The target is a Rieske (2Fe-2S) protein from Planctomycetaceae. Its binding site is built mostly from loops, with a tryptophan and a histidine in one part and acidic and small hydrophobic side chains in another.

Target sequence: MSIRYKVADQFEIPEGTGQEFVVADKVIAIFHVDGDYYAMDGLCPHAGGPIGTGNLRGCIVTCPWHGWQFDVTTGESKLSRVIKSATFPLVRDAEGWWLELPDKSGASS

Starting design, a helical minibinder of 77 residues: SRAEEDMRKIYRLLRELIRLFKEAAPRLTEGEQRAYRIRLFNLKEMAAQGLGAPEKMRESMMSFSRRLIAQLRAALQ

Predicted complex (target, then binder):
Amino acid sequence: MSIRYKVADQFEIPEGTGQEFVVADKVIAIFHVDGDYYAMDGLCPHAGGPIGTGNLRGCIVTCPWHGWQFDVTTGESKLSRVIKSATFPLVRDAEGWWLELPDKSGASS
Amino acid sequence: SRAEEDMRKIYRLLRELIRLFKEAAPRLTEGEQRAYRIRLFNLKEMAAQGLGAPEKMRESMMSFSRRLIAQLRAALQ
């Protein structure tokens, strides 16, 4: 079950770059690759580095802190197939761009 | 040295960022506040390396801190 959050009317992310967004309580990185947009967890799983500000070459982003690399389309690390950052669907409609996040109603675990 | 100058700047930016966050918090949603707290925590953890932090990491800490400061200033007006 997921909830849609409006992120923007239009993205102003230059091709081949990423940008940080705060959506609900999450830091989200959105990358512009070949005319498409991809959303990933904005905190590098290594040390929480700001991966949305990392250098993007093709679909591979490099975290600016420790240089870990991820495929922004899948979230998979270039270091290991078992290291993966979460990715999230982006959808567009007449009102703009929306991010789908898992529904975590306020129960703690 | 360059590292000493960078770290002094980083600590100053973090102090300003913390101050701005406290001022801006009433204008932020609970989720936005949490997102800033996490980023502040991660920045403080990285800054704790002090002079041991590599140059590229120090540059990232400075540029990222400035970006967050600009966001918080915009939230205050």
């Amino acid at each position: 079950m997921s909830i849609r959050y409006k992120v923007a009317d239009q993205f102003e992310i230059p091709e081949g770059t990423g940008q940080e967004f705060v959506v609900a309580d999450k830091v989200i990185a959105i990358f512009h690759v070949d005319g498409d947009y991809y959303a990933m967890d904005g905190l590098c799983p290594h040390a929480g580095g700001p991966i949305g500000t990392g250098n993007l070459r093709g679909c591979i982003v490099t975290c600016p802190w420790h240089g870990w690399q991820f495929d922004v389309t899948t979230g998979e690390s270039k270091l290991s197939r078992v290291i993966k950052s979460a990715t999230f669907p982006l959808v567009r409609d007449a009102e703009g761009w929306w991010l789908e996040l898992p529904d975590k109603s306020g129960a703690s675990s | 040295s360059r590292a000493e100058e960078d770290m002094r700047k980083i600590y100053r930016l973090l102090r300003e960022l913390i101050r701005l966050f406290k001022e801006a918090a009433p204008r932020l949603t609970e989720g936005e506040q949490r997102a800033y707290r996490i980023r502040l925590f991660n920045l403080k953890e990285m800054a704790a390396q002090g002079l041991g932090a590599p140059e590229k990491m120090r540059e990232s800490m400075m540029s990222f801190s400035r970006r967050l400061i600009a966001q918080l200033r915009a939230a205050l007006q």

The starting binder uses its second and third helices. Its N42, L43, M46, M57 and S60 gather around target W65, its R34 and R39 form salt bridges with target D25 and E20, and its F64 lies against target E20 and P50. All structures and binding changes here are computed, with none measured in the laboratory. Each step alters the best design so far, called the incumbent, and is compared with it.

In step 1, after A35->V + N42->I + L43->W, the binder is predicted to hold the target much more loosely than the incumbent does. On helix 2, A35 originally meets target V22, N42 meets target G48 and W65, and L43 also meets W65. The variant cannot be placed reliably. Added bulk may spoil the fit, but no single substitution can be blamed.

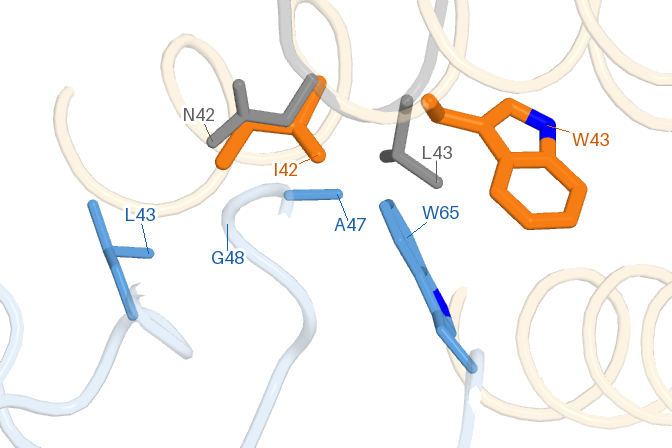
N42->I + L43->W near target L43, A47, G48 and W65, with old side chains gray, new ones orange and target residues blue. Only one of the repeated predictions is pictured each time, with dashes for its possible hydrogen bonds; the description keeps to bonds found in a majority of the models.

Step 2 is R67->N, and the computed verdict is strongly destabilizing for binding. R67, on helix 3, only grazes target T53, yet with the shorter, uncharged asparagine no dependable complex emerges. So slight a contact does not explain so large a loss.

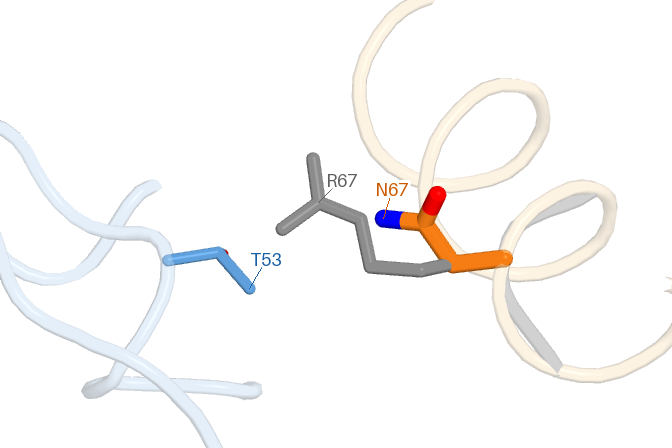
R67->N beside target T53, with the variant laid onto the incumbent's pose.

In step 3, F64->Q yields a looser predicted binder. The phenylalanine on helix 3 rests against target E20 and P50, whereas the glutamine variant has no well-defined placement. Aromatic rings pack well on proline, and a flexible polar amide is probably a poor replacement.

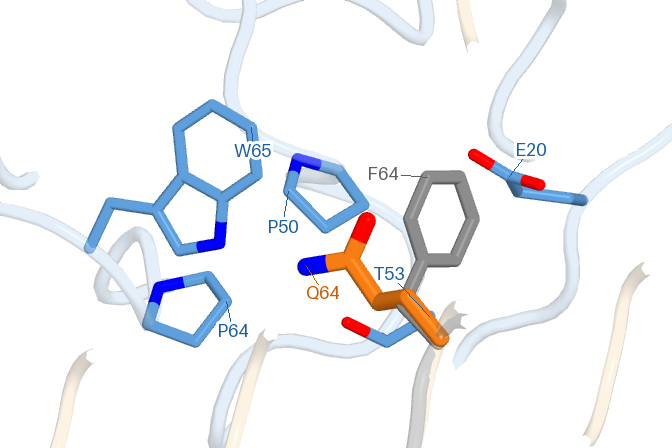
F64->Q among target E20, P50, T53, P64 and W65, superposed on the incumbent's pose.

In step 4, A35->W + S60->L + M61->L is expected to make the binder far inferior to the incumbent. Beforehand, A35 touches target V22, while on helix 3 S60 sits against target P64 and hydrogen-bonds to W65, which M61 brushes. The new contacts are uncertain. Leucine lacks serine's hydroxyl and tryptophan dwarfs alanine, so either could contribute.

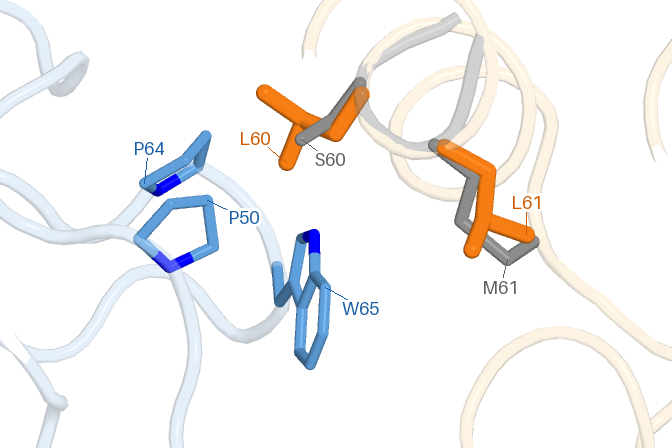
S60->L + M61->L near target P50, P64 and W65, superposed on the incumbent's pose.

The step 5 variant, G31->M + M46->E + K56->I, is predicted to associate less readily than the incumbent. G31 skims target A24 and D25, K56 skims target P64, and M46 lies against target W65 and H66. The variant's position is unresolved. A carboxylate against the tryptophan may be costly, though its effect is not isolated.

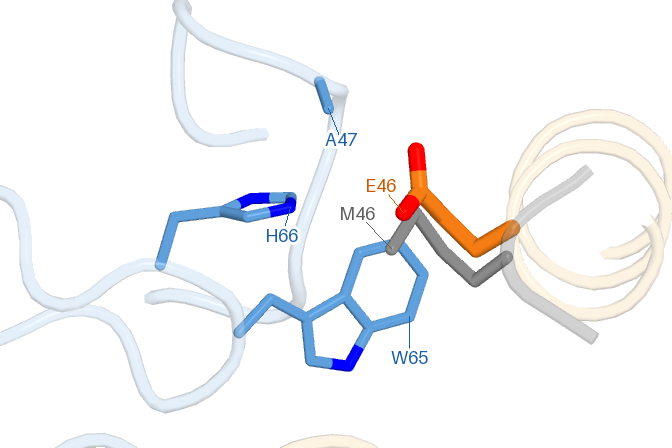
M46->E beside target A47, W65 and H66.

After R34->E + R39->K + S60->Y in step 6, the modelled grip on the target is much looser. The substitutions alter both arginines that pair with target D25 and E20, along with the serine bonded to target W65, and leave no trustworthy arrangement. Repulsion between binder E34 and target D25 is one plausible cause, and crowding by the tyrosine is another.

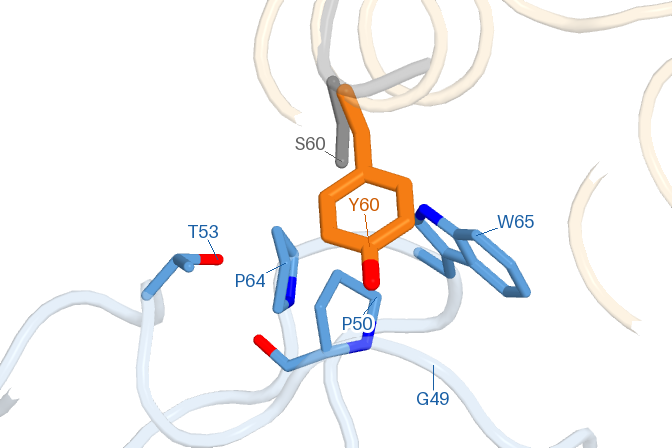
S60->Y near target P50, T53, P64 and W65, superposed on the incumbent's pose.

Step 7, N42->L, is computed to be strongly destabilizing for binding. The asparagine on helix 2 fits against target G48 and W65, while the leucine variant finds no clear seat. The two side chains are similar in size, which suggests that a polar group matters beside the exposed glycine backbone.

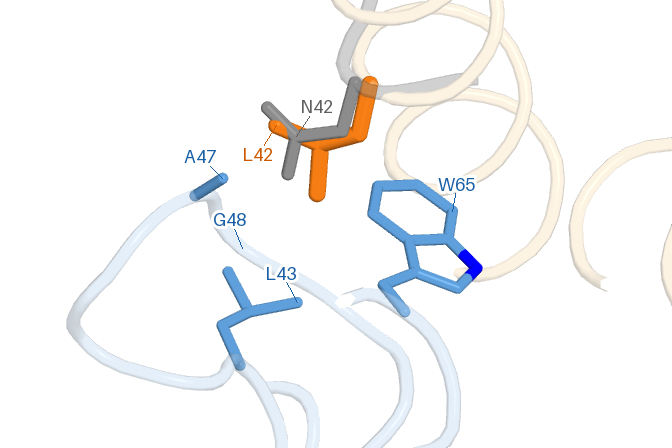
N42->L among target L43, A47, G48 and W65.

In step 8, I38->A + M57->E + M61->R yields a much looser binder in the prediction. M57 originally covers target W65 and H66, with light touches from M61 to W65 and from I38 to target L43. No new contacts can be assigned. Two charges probably suit this aromatic surface less than two methionines, although the shortening at position 38 may also count.

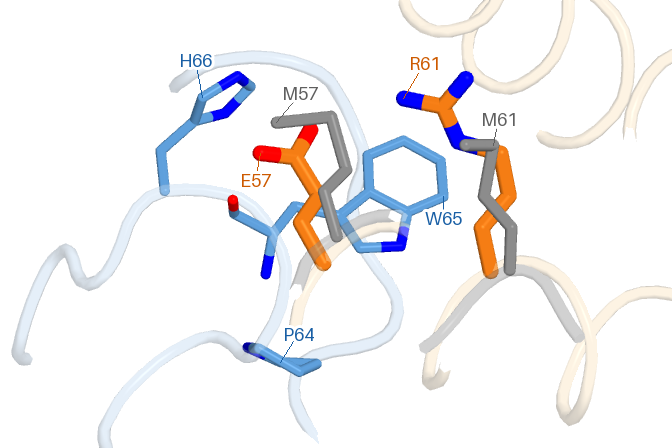
M57->E + M61->R near target P64, W65 and H66.

In step 9, L43->E + S60->W + F64->I leaves predicted binding far inferior to the incumbent's. Binder L43 and S60 both engage target W65, and F64 covers target E20 and P50. The variant, which cannot be positioned with confidence, gives up a hydrophobic side chain, a small polar one and a ring at once, so their shares are unknown.

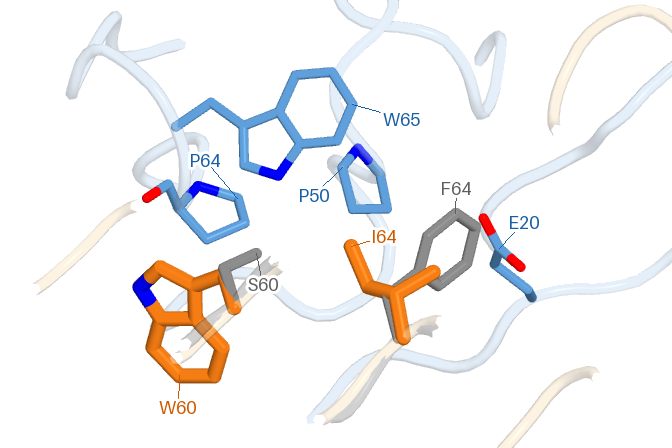
S60->W + F64->I near target E20, P50, P64 and W65, superposed on the incumbent's pose.

The step 10 variant, M46->A, is predicted to associate far more readily than the incumbent. The methionine on helix 2 contacts target W65 and H66. Alanine keeps only the W65 contact, while binder Q49, about a turn along the helix, gains a hydrogen bond to H66. The smaller side chain may let that polar pair meet, showing how trimming one residue can help a neighbour. This variant becomes the incumbent.

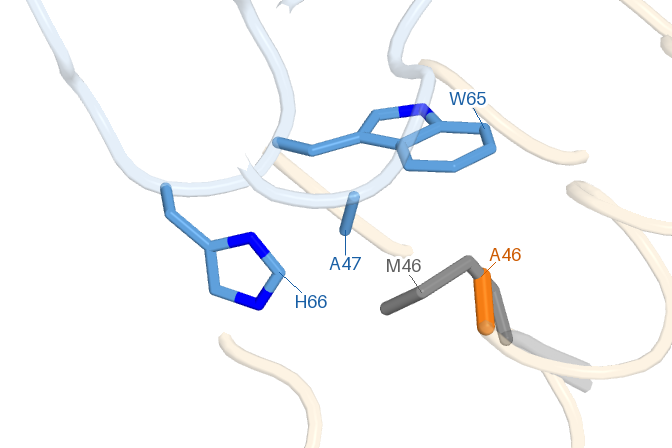
M46->A beside target A47, W65 and H66.

After N42->Y in step 11, the binder is expected to hold on about as tightly as the incumbent. Tyrosine retains target G48 and W65 and adds A47, and binder I38 settles against target L43. The position seems to accept a large side chain bearing a polar group, but the extra contacts bring no clear gain, and N42 stays.

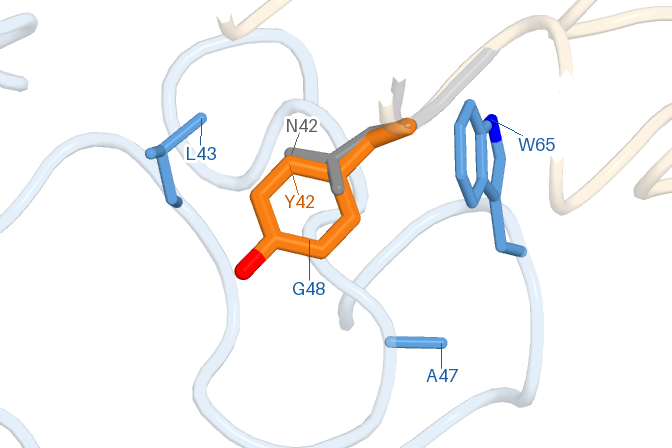
N42->Y among target L43, A47, G48 and W65.

Step 12 is E32->L + A35->V + R67->K, and the computed verdict is strongly destabilizing for binding. Position 32 stays marginal near target V22, and position 67 has no lasting contact either way. V35 reaches target D25 as well as V22, while binder R34 loses its packing against D25 and F64 its packing against target E20. The valine may displace R34, though it is not tested alone.

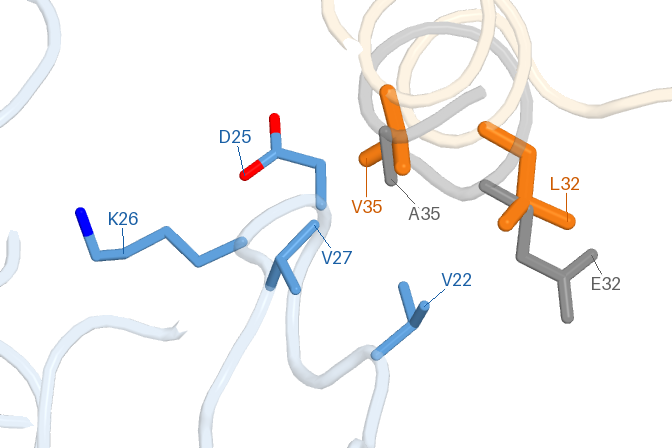
E32->L + A35->V near target V22, D25, K26 and V27.

In step 13, F64->N yields a looser predicted binder. Asparagine keeps target P50 but no longer reaches E20. Elsewhere, binder I38 gains contact with target L43 and R34 stops packing against target D25. As with glutamine, an amide appears unable to replace the ring's broad surface.

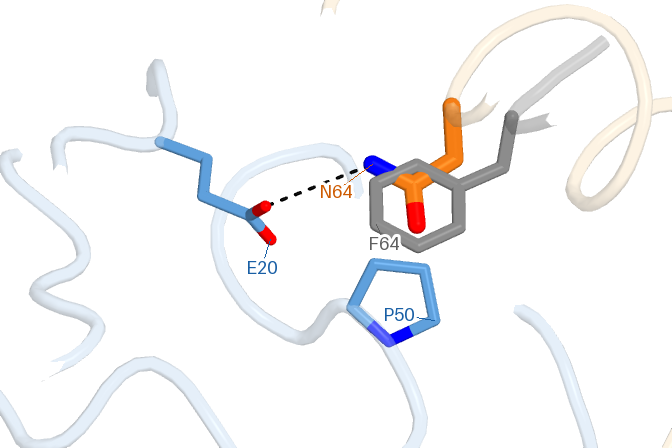
F64->N beside target E20 and P50.

In step 14, Q49->L is expected to make the binder inferior to the incumbent. The glutamine on helix 2 hydrogen-bonds to target H66, whereas leucine cannot and only brushes the ring. This supports the idea that the bond is useful in this incumbent.

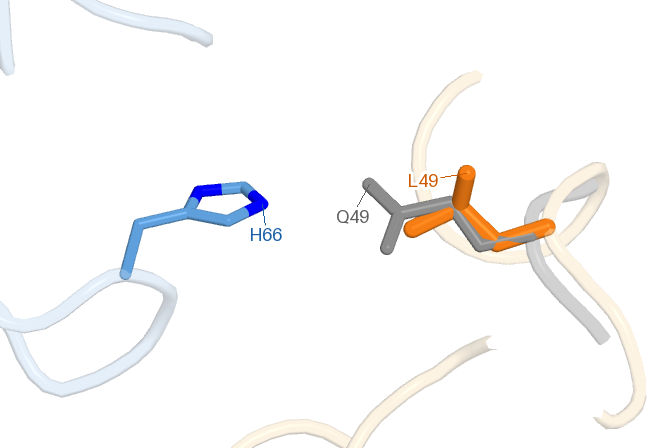
Q49->L beside target H66.

The step 15 variant, K56->Y, is modelled as associating about as readily as the incumbent. On helix 3, a glancing contact with target P64 becomes full packing, and binder I38 again meets target L43. More contact at this edge apparently adds little, and the substitution is not kept.

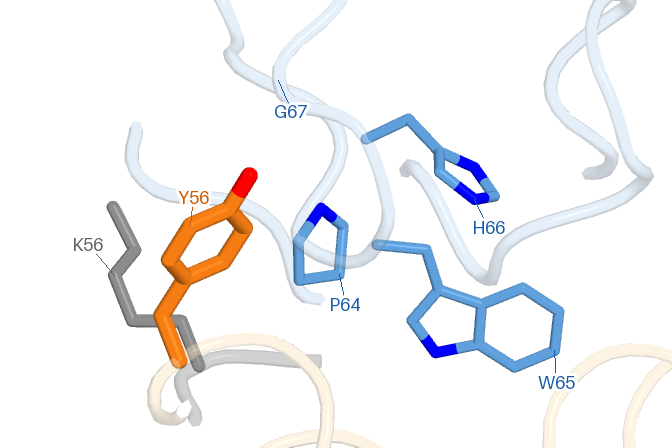
K56->Y near target P64, W65, H66 and G67.

After R39->D in step 16, the predicted hold on the target is much looser. The arginine extends from helix 2 to pair with target E20 and lie across V27, and without it no reliable complex is found. Aspartate is short and carries the same charge as E20, so it probably loses the packing and turns attraction into repulsion.

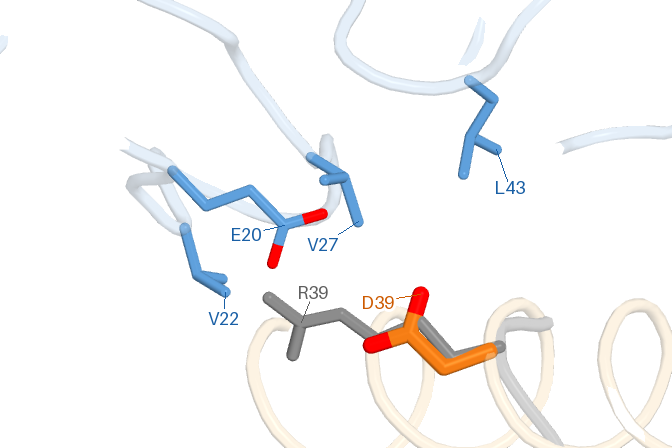
R39->D near target E20, V22, V27 and L43, superposed on the incumbent's pose.

Step 17, G31->Y + R34->Y + F64->N, is computed to be strongly destabilizing for binding. It removes the arginine paired with target D25, adds bulk where glycine skims target A24 and D25, and repeats the loss of the ring beside target P50. The resulting geometry is uncertain. The drop exceeds that for F64->N alone, suggesting that one or both tyrosines add harm.

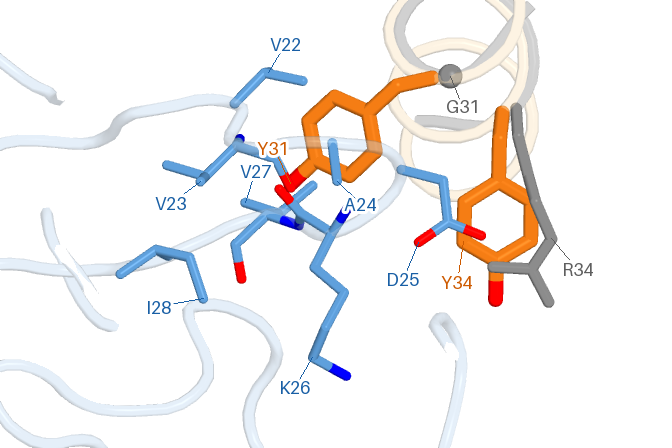
G31->Y + R34->Y near target V22, A24, D25 and V27, superposed on the incumbent's pose.

In step 18, K9->E + L40->I + F64->Y yields a much tighter predicted binder. Position 9 on helix 1 and position 40 on helix 2 make no persistent target contact before or after. Y64 preserves the ring's packing against target E20 and P50, adds T53, and hydrogen-bonds to E20, although the bond from binder Q49 to target H66 disappears. The hydroxyl is a plausible source of the gain, but indirect effects of the other two substitutions cannot be excluded. All three pass into the new incumbent.

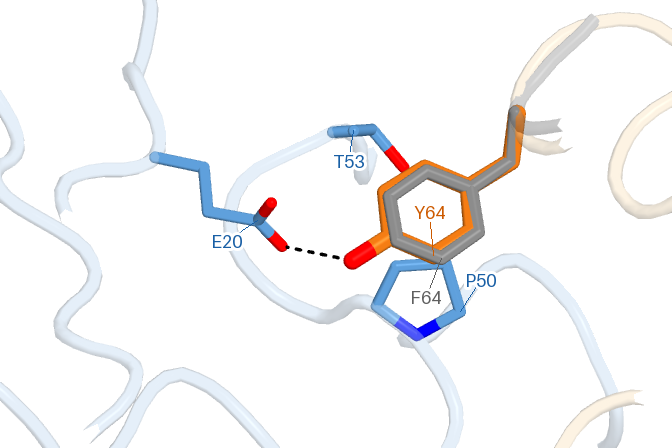
F64->Y beside target E20, P50 and T53.

In step 19, A35->L leaves expected binding inferior to the incumbent's. Alanine touches only target V22, while leucine also reaches D25, K26 and V27. Binder Q49 regains its bond to target H66, but R34 loses both its packing and its salt bridge with target D25, and Y64 leaves target T53. The larger side chain seems to gain contacts at the expense of more valuable ones, and A35 stays.

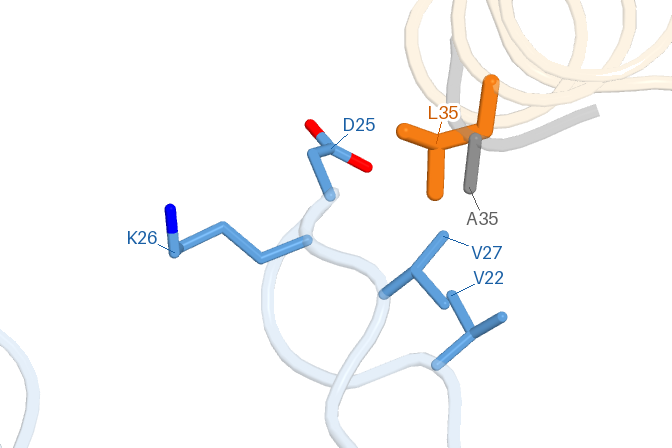
A35->L among target V22, D25, K26 and V27.

The best design overall is that of step 18, which carries K9->E + L40->I + M46->A + F64->Y and is predicted to bind far better than the starting design.

Final sequence: SRAEEDMREIYRLLRELIRLFKEAAPRLTEGEQRAYRIRIFNLKEAAAQGLGAPEKMRESMMSYSRRLIAQLRAALQ

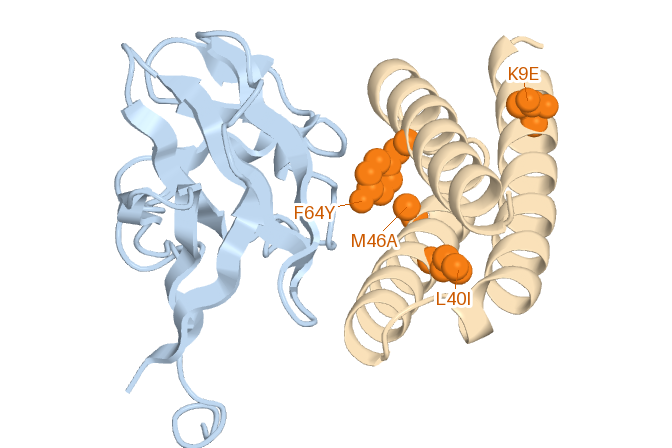
The final complex, with the target pale blue, the binder pale orange and the side chains that differ from the start as orange spheres.

The predictions favor a binder that surrounds target W65 closely without crowding it. Binder L43, M57 and M61 supply hydrophobic surface, S60 supplies a hydrogen bond, and alanine serves much better than methionine at position 46. Position 42 accepts asparagine or tyrosine, both bearing a polar group, but fares badly with leucine. Charges around the tryptophan and large residues at position 60 are disfavored, though only in combined substitutions.

Toward target E20 and D25, the predictions favor arginines at binder positions 39 and 34, with a small alanine at 35 that appears to leave room for the D25 salt bridge. Position 64 calls for an aromatic ring against target P50, and in the best design it is a tyrosine that also bonds to E20. The changes to avoid are an acid at 39, bulk at 35, an amide at 64 and, for reasons the contacts do not reveal, asparagine in place of binder R67.